# Mutating a helical minibinder against FlgC

The target is FlgC, a putative flagellar basal-body rod protein from Pleomorphomonas: MSLSSMSSISASGLQAASTRLEAAAANIANASSSGPPPDASGATTAYSPVTVRQSDVRGGGVSARIVNAADPHVASYDPSSPDADAEGMVAVSNVDMAGELVNVMTARISYEASARTMKAANDMLKTTLDAFS

The starting design is a 94-residue minibinder: DSSLSEEDKEIMKILKEMKKEIKAVEKDKSLSSLDKTIRIYKILIKYAKKLLKVIEDHDDDDDDPEGQWLKNLYRKMMRLFKIKLRRAERKKRQ

Predicted starting complex, target first:
Amino acid sequence: MSLSSMSSISASGLQAASTRLEAAAANIANASSSGPPPDASGATTAYSPVTVRQSDVRGGGVSARIVNAADPHVASYDPSSPDADAEGMVAVSNVDMAGELVNVMTARISYEASARTMKAANDMLKTTLDAFS
Amino acid sequence: DSSLSEEDKEIMKILKEMKKEIKAVEKDKSLSSLDKTIRIYKILIKYAKKLLKVIEDHDDDDDDPEGQWLKNLYRKMMRLFKIKLRRAERKKRQ
């Protein structure tokens, strides 16, 4: 594995960590969203939380994309809500706030680790080039 | 991992402690679902405060926009935890 490949792999890690932070921020910003219970097709205006799918990339590194989370809503009894059905039920966005706190912190740690690895690879490249001059 | 900063090691320790306390509440069969919710949000508030303090104690650069964005996200999370706690406590009193 070359030094320039190490730099490219570290850059993909930075982008993946940023994507995870963006997903967490979106879920947190919409965590109080509610809407009418889902209809027969599953449709509701309540926010649908997202998660990140990360894959290894051919040649090294990773890619990350935002996808919809499974089980995006939970039923809640709230008869005073304008979105409540005849039984007093609403759909509430299924945001795991404990999980989002963990996601933010681990993504920050991963970002900083990738940044340190990228700096180390770039510093080694400079040392090698200086030695050949 | 030997590549983790001392700040990162402290953060990981705090997250591990938080997960342990939450799991203990979840396993406690003497608690109602509503009581579990109240206790879990109290735990989340406690550990979010600890995590924010770690971040603030290591922040020597007040011009870092990404650092400020993260702190603002944390403060928003804290506010949402408190809202959820207050709602659960009101529901228990009814």
């Amino acid at each position: 594995m070359s030094l320039s490949s190490m730099s490219s792999i570290s850059a993909s890690g930075l982008q993946a960590a940023s994507t995870r932070l963006e997903a967490a921020a979106a879920n947190i910003a919409n965590a109080s969203s509610s809407g009418p219970p889902p209809d027969a097709s599953g449709a509701t205006t309540a926010y649908s939380p997202v998660t990140v799918r990360q894959s290894d990339v051919r040649g090294g590194g990773v890619s990350a994309r935002i996808v919809n989370a499974a089980d995006p809503h939970v039923a809640s009894y709230d008869p005073s809500s304008p979105d409540a059905d005849a039984e007093g039920m609403v759909a509430v966005s299924n945001v795991d706030m404990a999980g989002e706190l963990v996601n933010v912190m681990t993504a920050r740690i991963s970002y900083e680790a990738s940044a340190r690895t990228m700096k180390a690879a770039n510093d080694m490249l400079k040392t090698t080039l200086d030695a050949f001059s | 991992d030997s590549s983790l900063s001392e700040e990162d090691k402290e953060i990981m320790k705090i997250l591990k402690e938080m997960k342990k306390e939450i799991k203990a509440v979840e396993k406690d069969k003497s608690l109602s679902s509503l009581d579990k919710t109240i206790r879990i949000y109290k735990i989340l508030i406690k550990y979010a405060k600890k995590l924010l303090k770690v971040i603030e104690d290591h922040d020597d650069d007040d011009d870092d926009p990404e650092g400020q964005w993260l702190k603002n996200l944390y403060r928003k999370m804290m506010r949402l935890f408190k809202i959820k706690l207050r709602r659960a406590e009101r529901k228990k009193r009814q």

The site is largely helical. Target residues M97, A98, L101, V102, V104, M105 and I109 form a hydrophobic strip, with charged R108, E112 and R116 at one end. All three binder helices meet this strip, and the third also reaches target L21, A25 and I28.

Every structure here, and every gain, loss or lack of change, is computed rather than measured. Each trial mutates the working design, the best so far, and is compared with it.

## Trial 1: E to Q at position 7, L to A at position 44

Binder E7, in helix 1, forms a salt bridge with target R108, while L44, in helix 2, rests against target A98. Swapped in together, glutamine and alanine greatly impair predicted binding.

The variant cannot be placed reliably on the target. Losing either the charge or the hydrophobic bulk could be responsible.

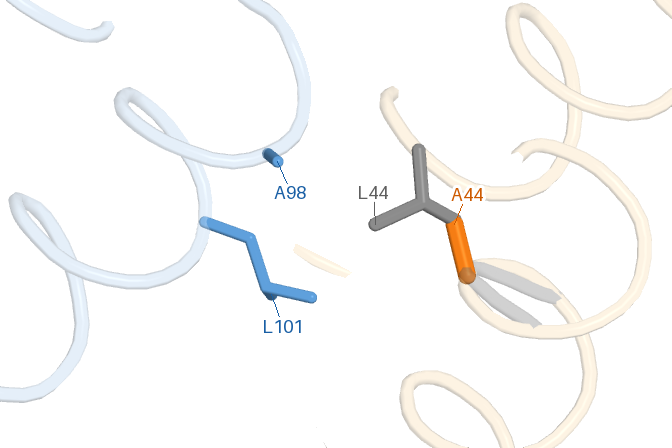
L to A at position 44 near target A98 and L101, overlaid on the earlier pose, with the old side chain gray, the new one orange and target residues blue. The close-ups each come from a single predicted structure, whose polar contacts are dashed; the text goes by what most predictions agree on, which may be fewer bonds.

## Trial 2: S to T at position 3, M to F at position 18

Binder S3, in the opening loop, makes a backbone hydrogen bond with target R116, and M18, in helix 1, touches target L101. If the binder takes on threonine and phenylalanine, its engagement will likely be preserved.

T3 keeps the hydrogen bond and F18 adds target A98 and V102, but the wider contact brings no clear gain. Neither mutation is kept.

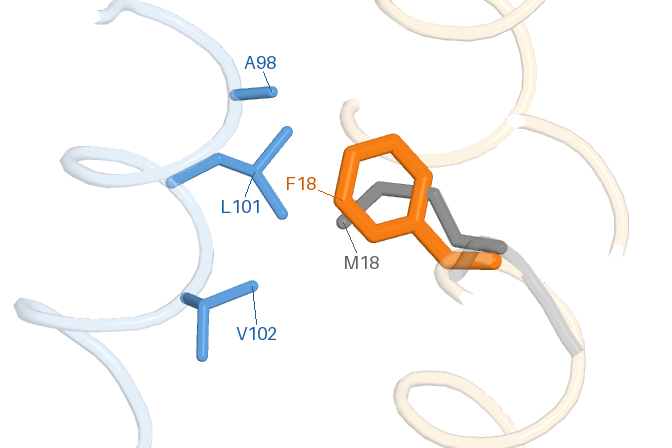
M to F at position 18, with target A98, L101 and V102.

## Trial 3: L to A at position 15

Binder L15, in helix 1, lies against target V102 and M105. Alanine here is predicted to make the design bind worse.

A15 touches only M105. A lone methyl group probably leaves this part of the strip poorly covered.

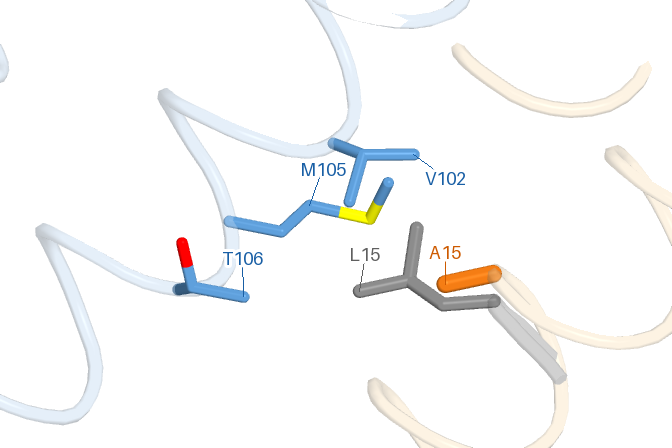
L to A at position 15, with target V102, M105 and T106.

## Trial 4: D to N at position 59, M to I at position 77

Binder D59 sits in a loop without a consistent target partner, whereas M77, in helix 3, meets target I28, E100 and L101. With asparagine and isoleucine swapped in, predicted binding falls sharply.

No dependable bound arrangement emerges. The shorter, branched isoleucine is the natural suspect because of its place in the interface, but it is not tested alone.

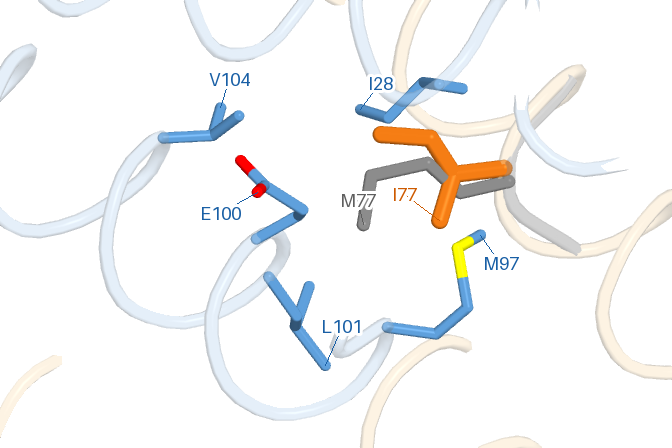
M to I at position 77, overlaid on the earlier pose, with target I28, M97, E100, L101 and V104.

## Trial 5: D to Y at position 8

Binder D8, in helix 1, forms salt bridges with target R108 and R116, touches I109 and lies near the like-charged E112. If it becomes tyrosine, engagement will likely be impaired.

Y8 retains only I109, and nearby binder I11 and M12 lose target M105 and I109, respectively. The lost charge may matter, as may a bulky ring disturbing its neighbors.

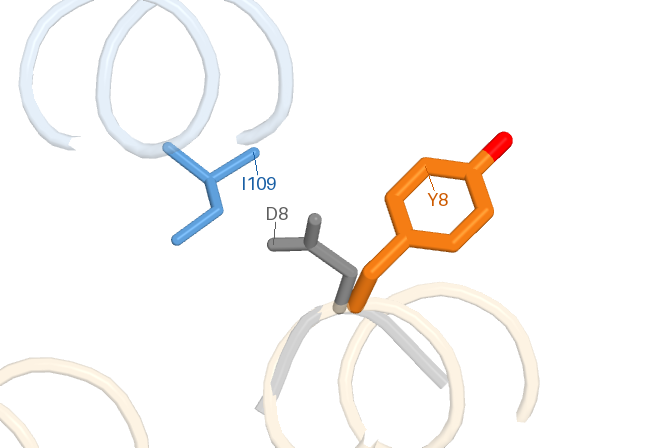
D to Y at position 8 beside target I109, with the old binder overlaid on the new pose.

## Trial 6: E to V at position 66

Binder E66, in helix 3, only grazes target Y111. Valine makes the design bind better in the model.

V66 settles against Y111, and a small nonpolar group plausibly suits the aromatic ring better than a carboxylate does. V66 joins the working design.

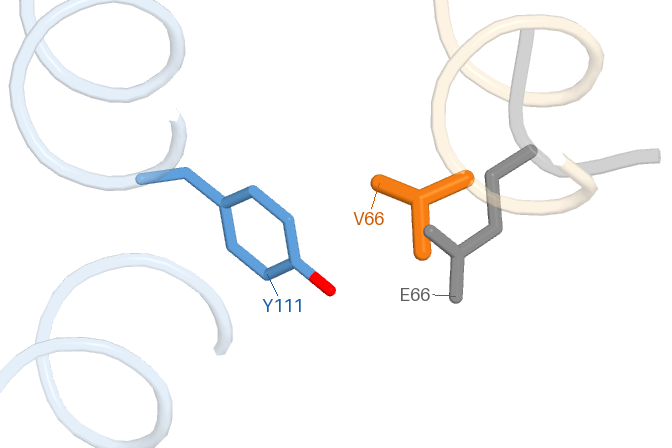
E to V at position 66, with target Y111.

## Trial 7: I to M at position 11, L to H at position 70

Binder I11, in helix 1, covers target M105 and I109, and L70, in helix 3, meets target L21 and R108. Swapping in methionine and histidine impairs predicted binding.

M11 loses M105, while H70 trades R108 for Y111. Poorer coverage of the strip or a polar ring in greasy surroundings could each explain the decline.

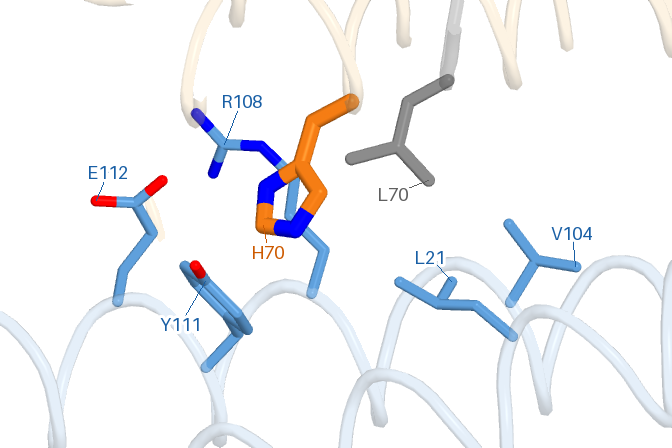
L to H at position 70, with target L21, V104, R108, Y111 and E112.

## Trial 8: L to Y at position 51

Binder L51, in helix 2, touches target L101 and M105. If the binder takes on tyrosine, its engagement will likely be severely impaired.

Y51 keeps M105 but exchanges L101 for R108, and binder I55 loses target M105. The ring may be too large for the space between the helices and the target.

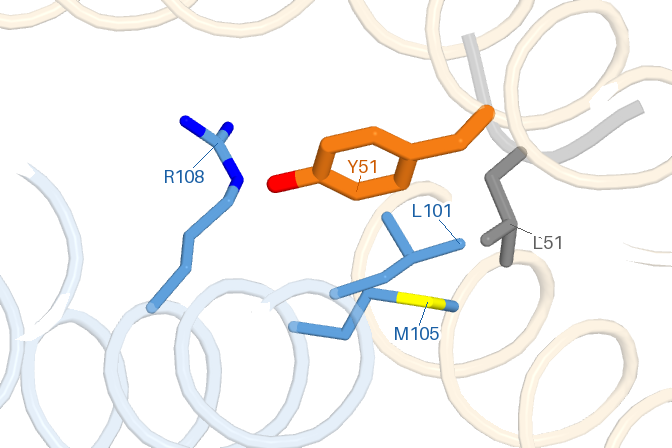
L to Y at position 51, with target L101, M105 and R108.

## Trial 9: I to K at position 22

Binder I22, in helix 1, has only a glancing contact with target A98. With lysine, the design is expected to bind no differently.

K22 rests against A98, perhaps using its hydrocarbon stem while its charge stays in solvent. The mutation is not kept.

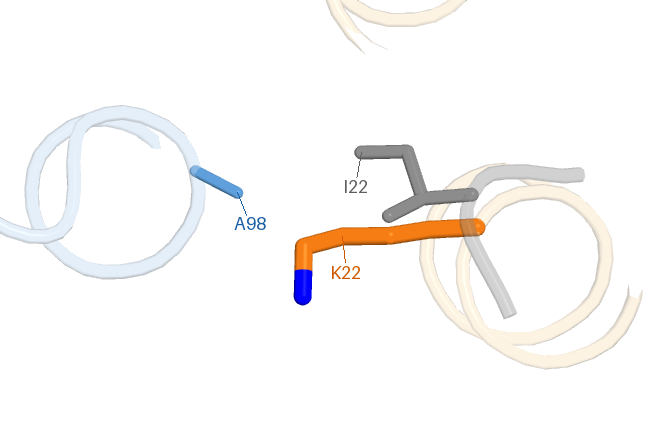
I to K at position 22, with target A98.

## Trial 10: I to W at position 11

Binder I11 lies over target M105 and I109. Swapped into the working design, tryptophan greatly weakens predicted binding.

The model finds no trustworthy placement for this variant. The large indole probably cannot fit where helix 1 meets the strip.

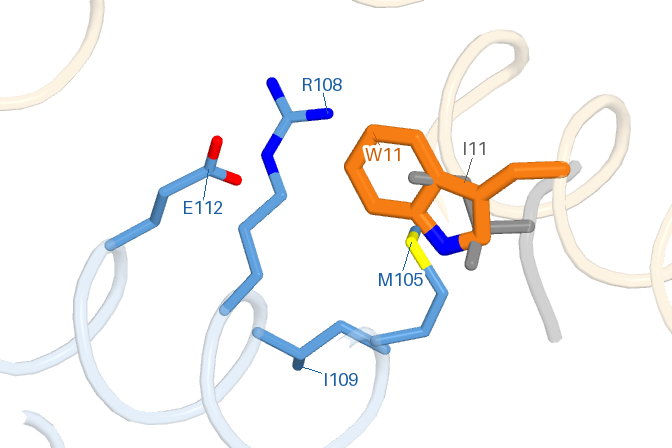
I to W at position 11, with target M105, R108, I109 and E112.

## Trial 11: L to V at position 15, L to I at position 51

Both binder leucines touch target M105, with L15 also reaching V102 and L51 reaching L101. If they become valine and isoleucine, engagement will likely be much poorer.

V15 loses M105 and I51 loses L101. Both replacements branch close to the backbone and may lack leucine's reach, though their effects cannot be separated.

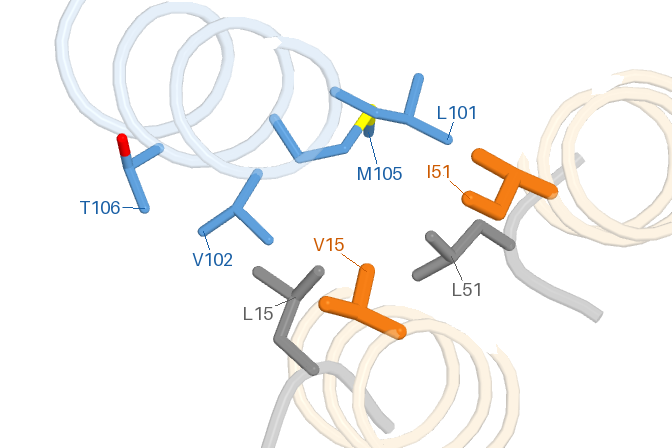
L to V at position 15 and L to I at position 51, with target L101, V102, M105 and T106.

## Trial 12: L to V at position 70

Binder L70 sits against target L21 and R108. Valine is predicted to make the design bind better.

V70 keeps R108 and trades L21 for V104. Binder Y74 gains a hydrogen bond to the backbone of target L101, and binder M77 reaches target M97, although binder L51 loses its target contacts. The smaller side chain may let helix 3 seat more snugly. V70 joins V66 in the working design.

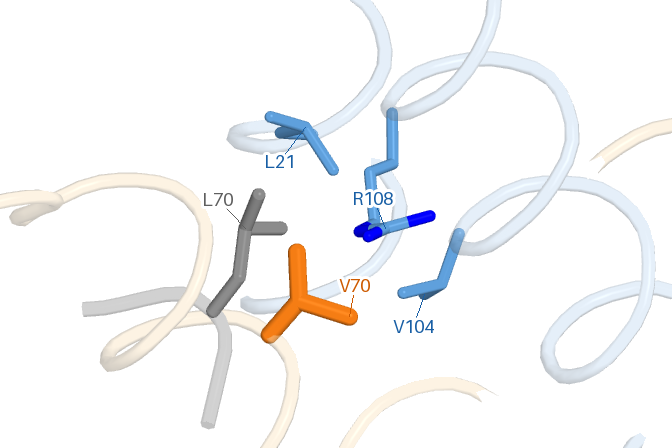
L to V at position 70, with target L21, V104 and R108.

## Trial 13: L to E at position 15, L to M at position 44

Binder L15 now touches target V102, and L44 meets target A98 and L101. Swapping in glutamate and methionine causes a large drop in predicted binding.

E15 stays against V102 and M44 adds target M97, while binder D8 and M12 lose target I109. A charge on the hydrophobic strip is the likelier culprit, though methionine may contribute.

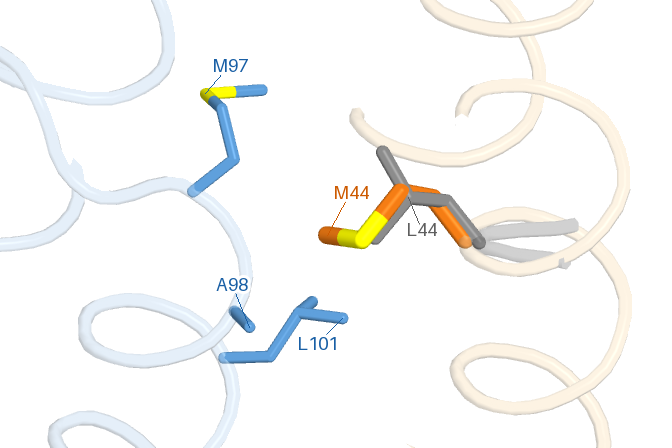
L to M at position 44 near target M97, A98 and L101, with the old binder overlaid on the new pose.

## Trial 14: D to A at position 8, M to Y at position 77

In the working design, binder D8 touches target I109 near E112, and M77 meets target I28, M97 and L101. If the binder takes on alanine and tyrosine, its engagement will likely stay about the same.

A8 retains I109. Y77 loses L101 but hydrogen-bonds to target E100 and the backbones of A24 and I28. A gain at one position could be hiding a loss at the other, or both could be neutral. The pair is not kept.

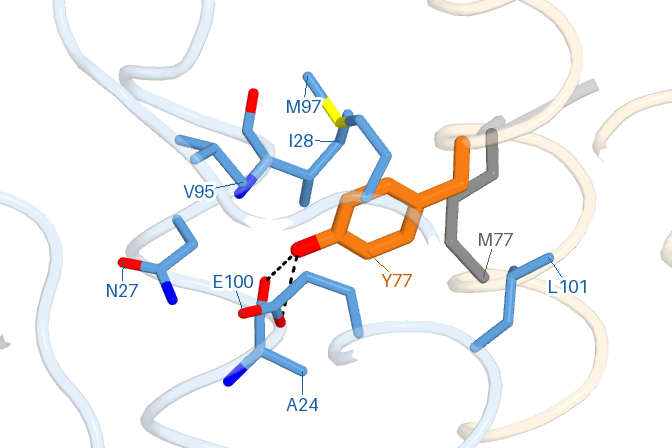
M to Y at position 77, with target A24, N27, I28, V95, M97, E100 and L101.

## Trial 15: M to W at position 18

Binder M18 rests on target L101. Tryptophan makes the design bind worse in the model.

W18 adds target A98 and V102, but binder L73, Y74 and L80 lose target A25, V104 and M97, respectively. Its bulk may shift helix 3.

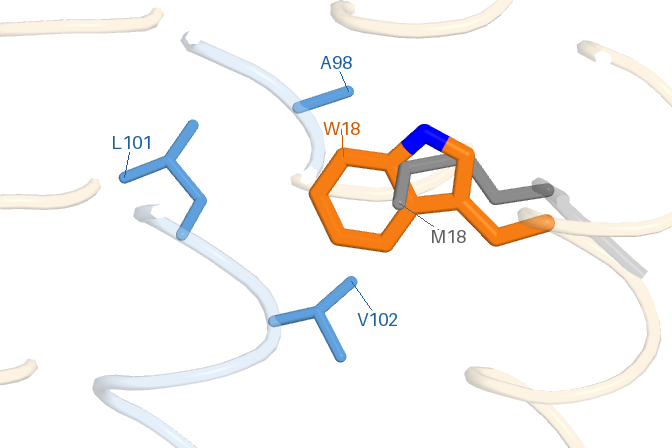
M to W at position 18, with target A98, L101 and V102.

## Trial 16: M to F at position 18

Binder M18, still against target L101, is now replaced by phenylalanine alone. The swap leaves predicted binding essentially unaltered.

F18 reaches the same target residues as tryptophan, so those partners do not explain the difference. The smaller ring is probably easier to accommodate. The working design retains M18.

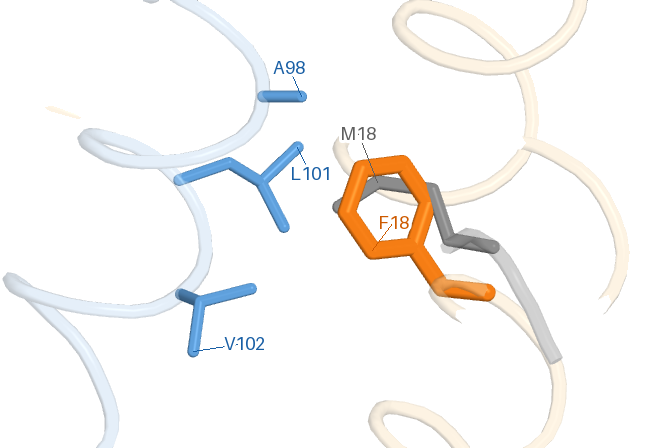
M to F at position 18, with target A98, L101 and V102.

## Trial 17: I to M at position 11, L to M at position 44

Binder I11 touches target M105 and I109, and L44 touches target A98 and L101. If both become methionine, engagement will likely be impaired.

Both keep their partners, and M44 adds target M97 while binder M77 loses it. The contacts offer no clear explanation, though methionine's flexibility could carry a cost.

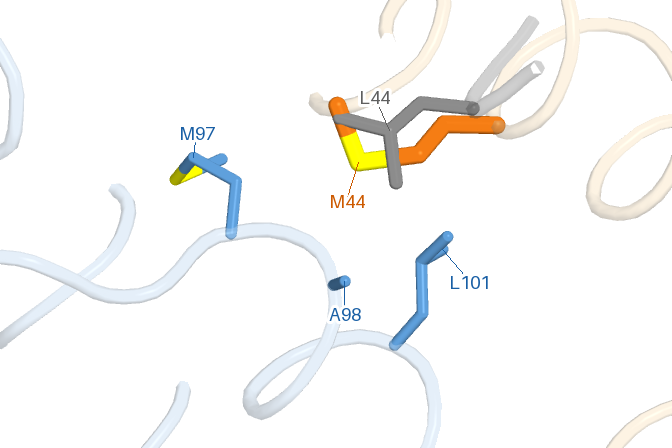
L to M at position 44, with target M97, A98 and L101.

## Trial 18: L to F at position 4

Binder L4, in the opening loop, just brushes target I109. With phenylalanine, the design is expected to bind about as well as before.

F4 lies against I109 while binder M12 loses that contact, so one may simply replace the other. The mutation is not kept.

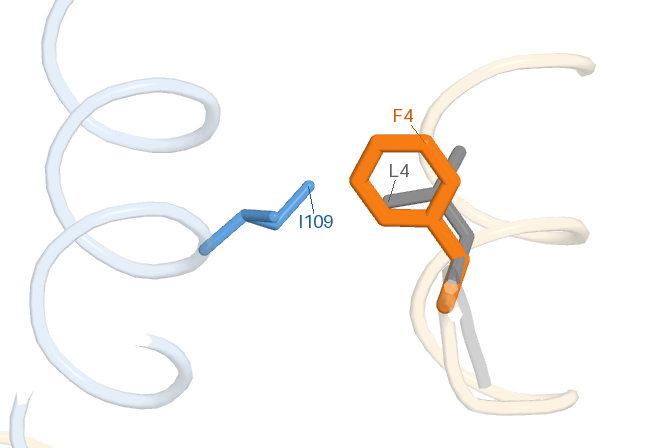
L to F at position 4, with target I109.

## Trial 19: M to Y at position 77, L to V at position 80

Binder M77 meets target I28, M97 and L101, and L80, a turn further along helix 3, touches target M97. Swapped in together, tyrosine and valine boost predicted binding.

Y77 keeps methionine's partners and hydrogen-bonds to target E100 and the backbone of A24. V80 moves to target I28, and binder D8 regains its salt bridge with target R108. Valine may make room for a ring that offers both nonpolar surface and a hydroxyl. Tyrosine brought no net gain alongside A8, however, so neither mutation can take sole credit. Both are kept.

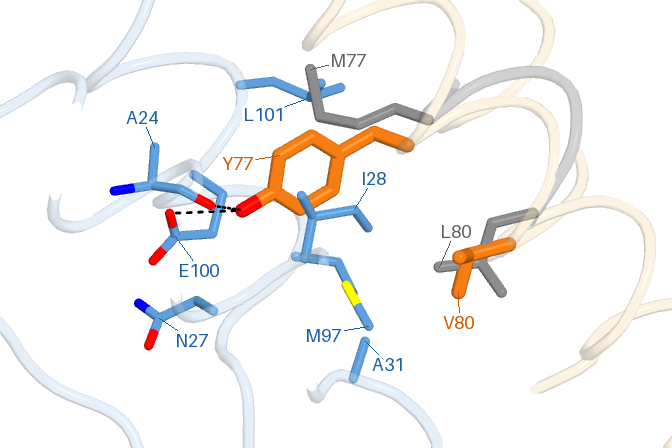
M to Y at position 77 and L to V at position 80, with target A24, N27, I28, A31, M97, E100 and L101.

## The final design

The best design overall carries V66, V70, Y77 and V80, all in helix 3. It is predicted to bind far better than the start, with a confidently modelled interface.

Its sequence is: DSSLSEEDKEIMKILKEMKKEIKAVEKDKSLSSLDKTIRIYKILIKYAKKLLKVIEDHDDDDDDPVGQWVKNLYRKYMRVFKIKLRRAERKKRQ

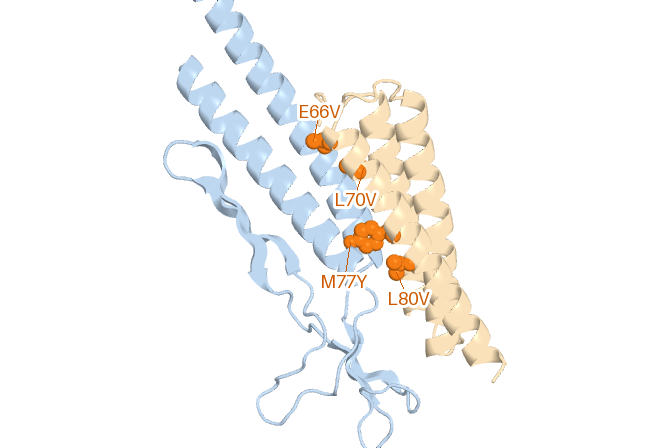
The whole final complex, with the target pale blue, the binder pale orange and side chains that differ from the start as orange spheres.

## What this target wants from a binder

The predictions favor medium-sized hydrophobic side chains along the target strip from M97 to I109. Binder I11 and L15 have the clearest support, at target M105 and V102. Position 18 accepts methionine or phenylalanine over target L101. L44 is worth retaining, although it is only changed in pairs, as is L51, despite its lack of steady target contact in the final model.

On binder helix 3, the predictions favor valine at 66 against target Y111, valine at 70 by target V104 and R108, and Y77 with V80 at target I28. Binder Y74 and Y77 combine hydrophobic contact with hydrogen bonds, while W69, L73 and F81 complete the nonpolar face. Acidic E7 and D8 complement target R108, though neither charge is shown to be essential.

The models argue against tryptophan at binder positions 11 and 18, tyrosine at 8 and 51, alanine at 15 and, less certainly, a charge at 15. Extra contacts at positions 4, 18 and 22 bring no predicted benefit. Fit appears to matter more here than added bulk.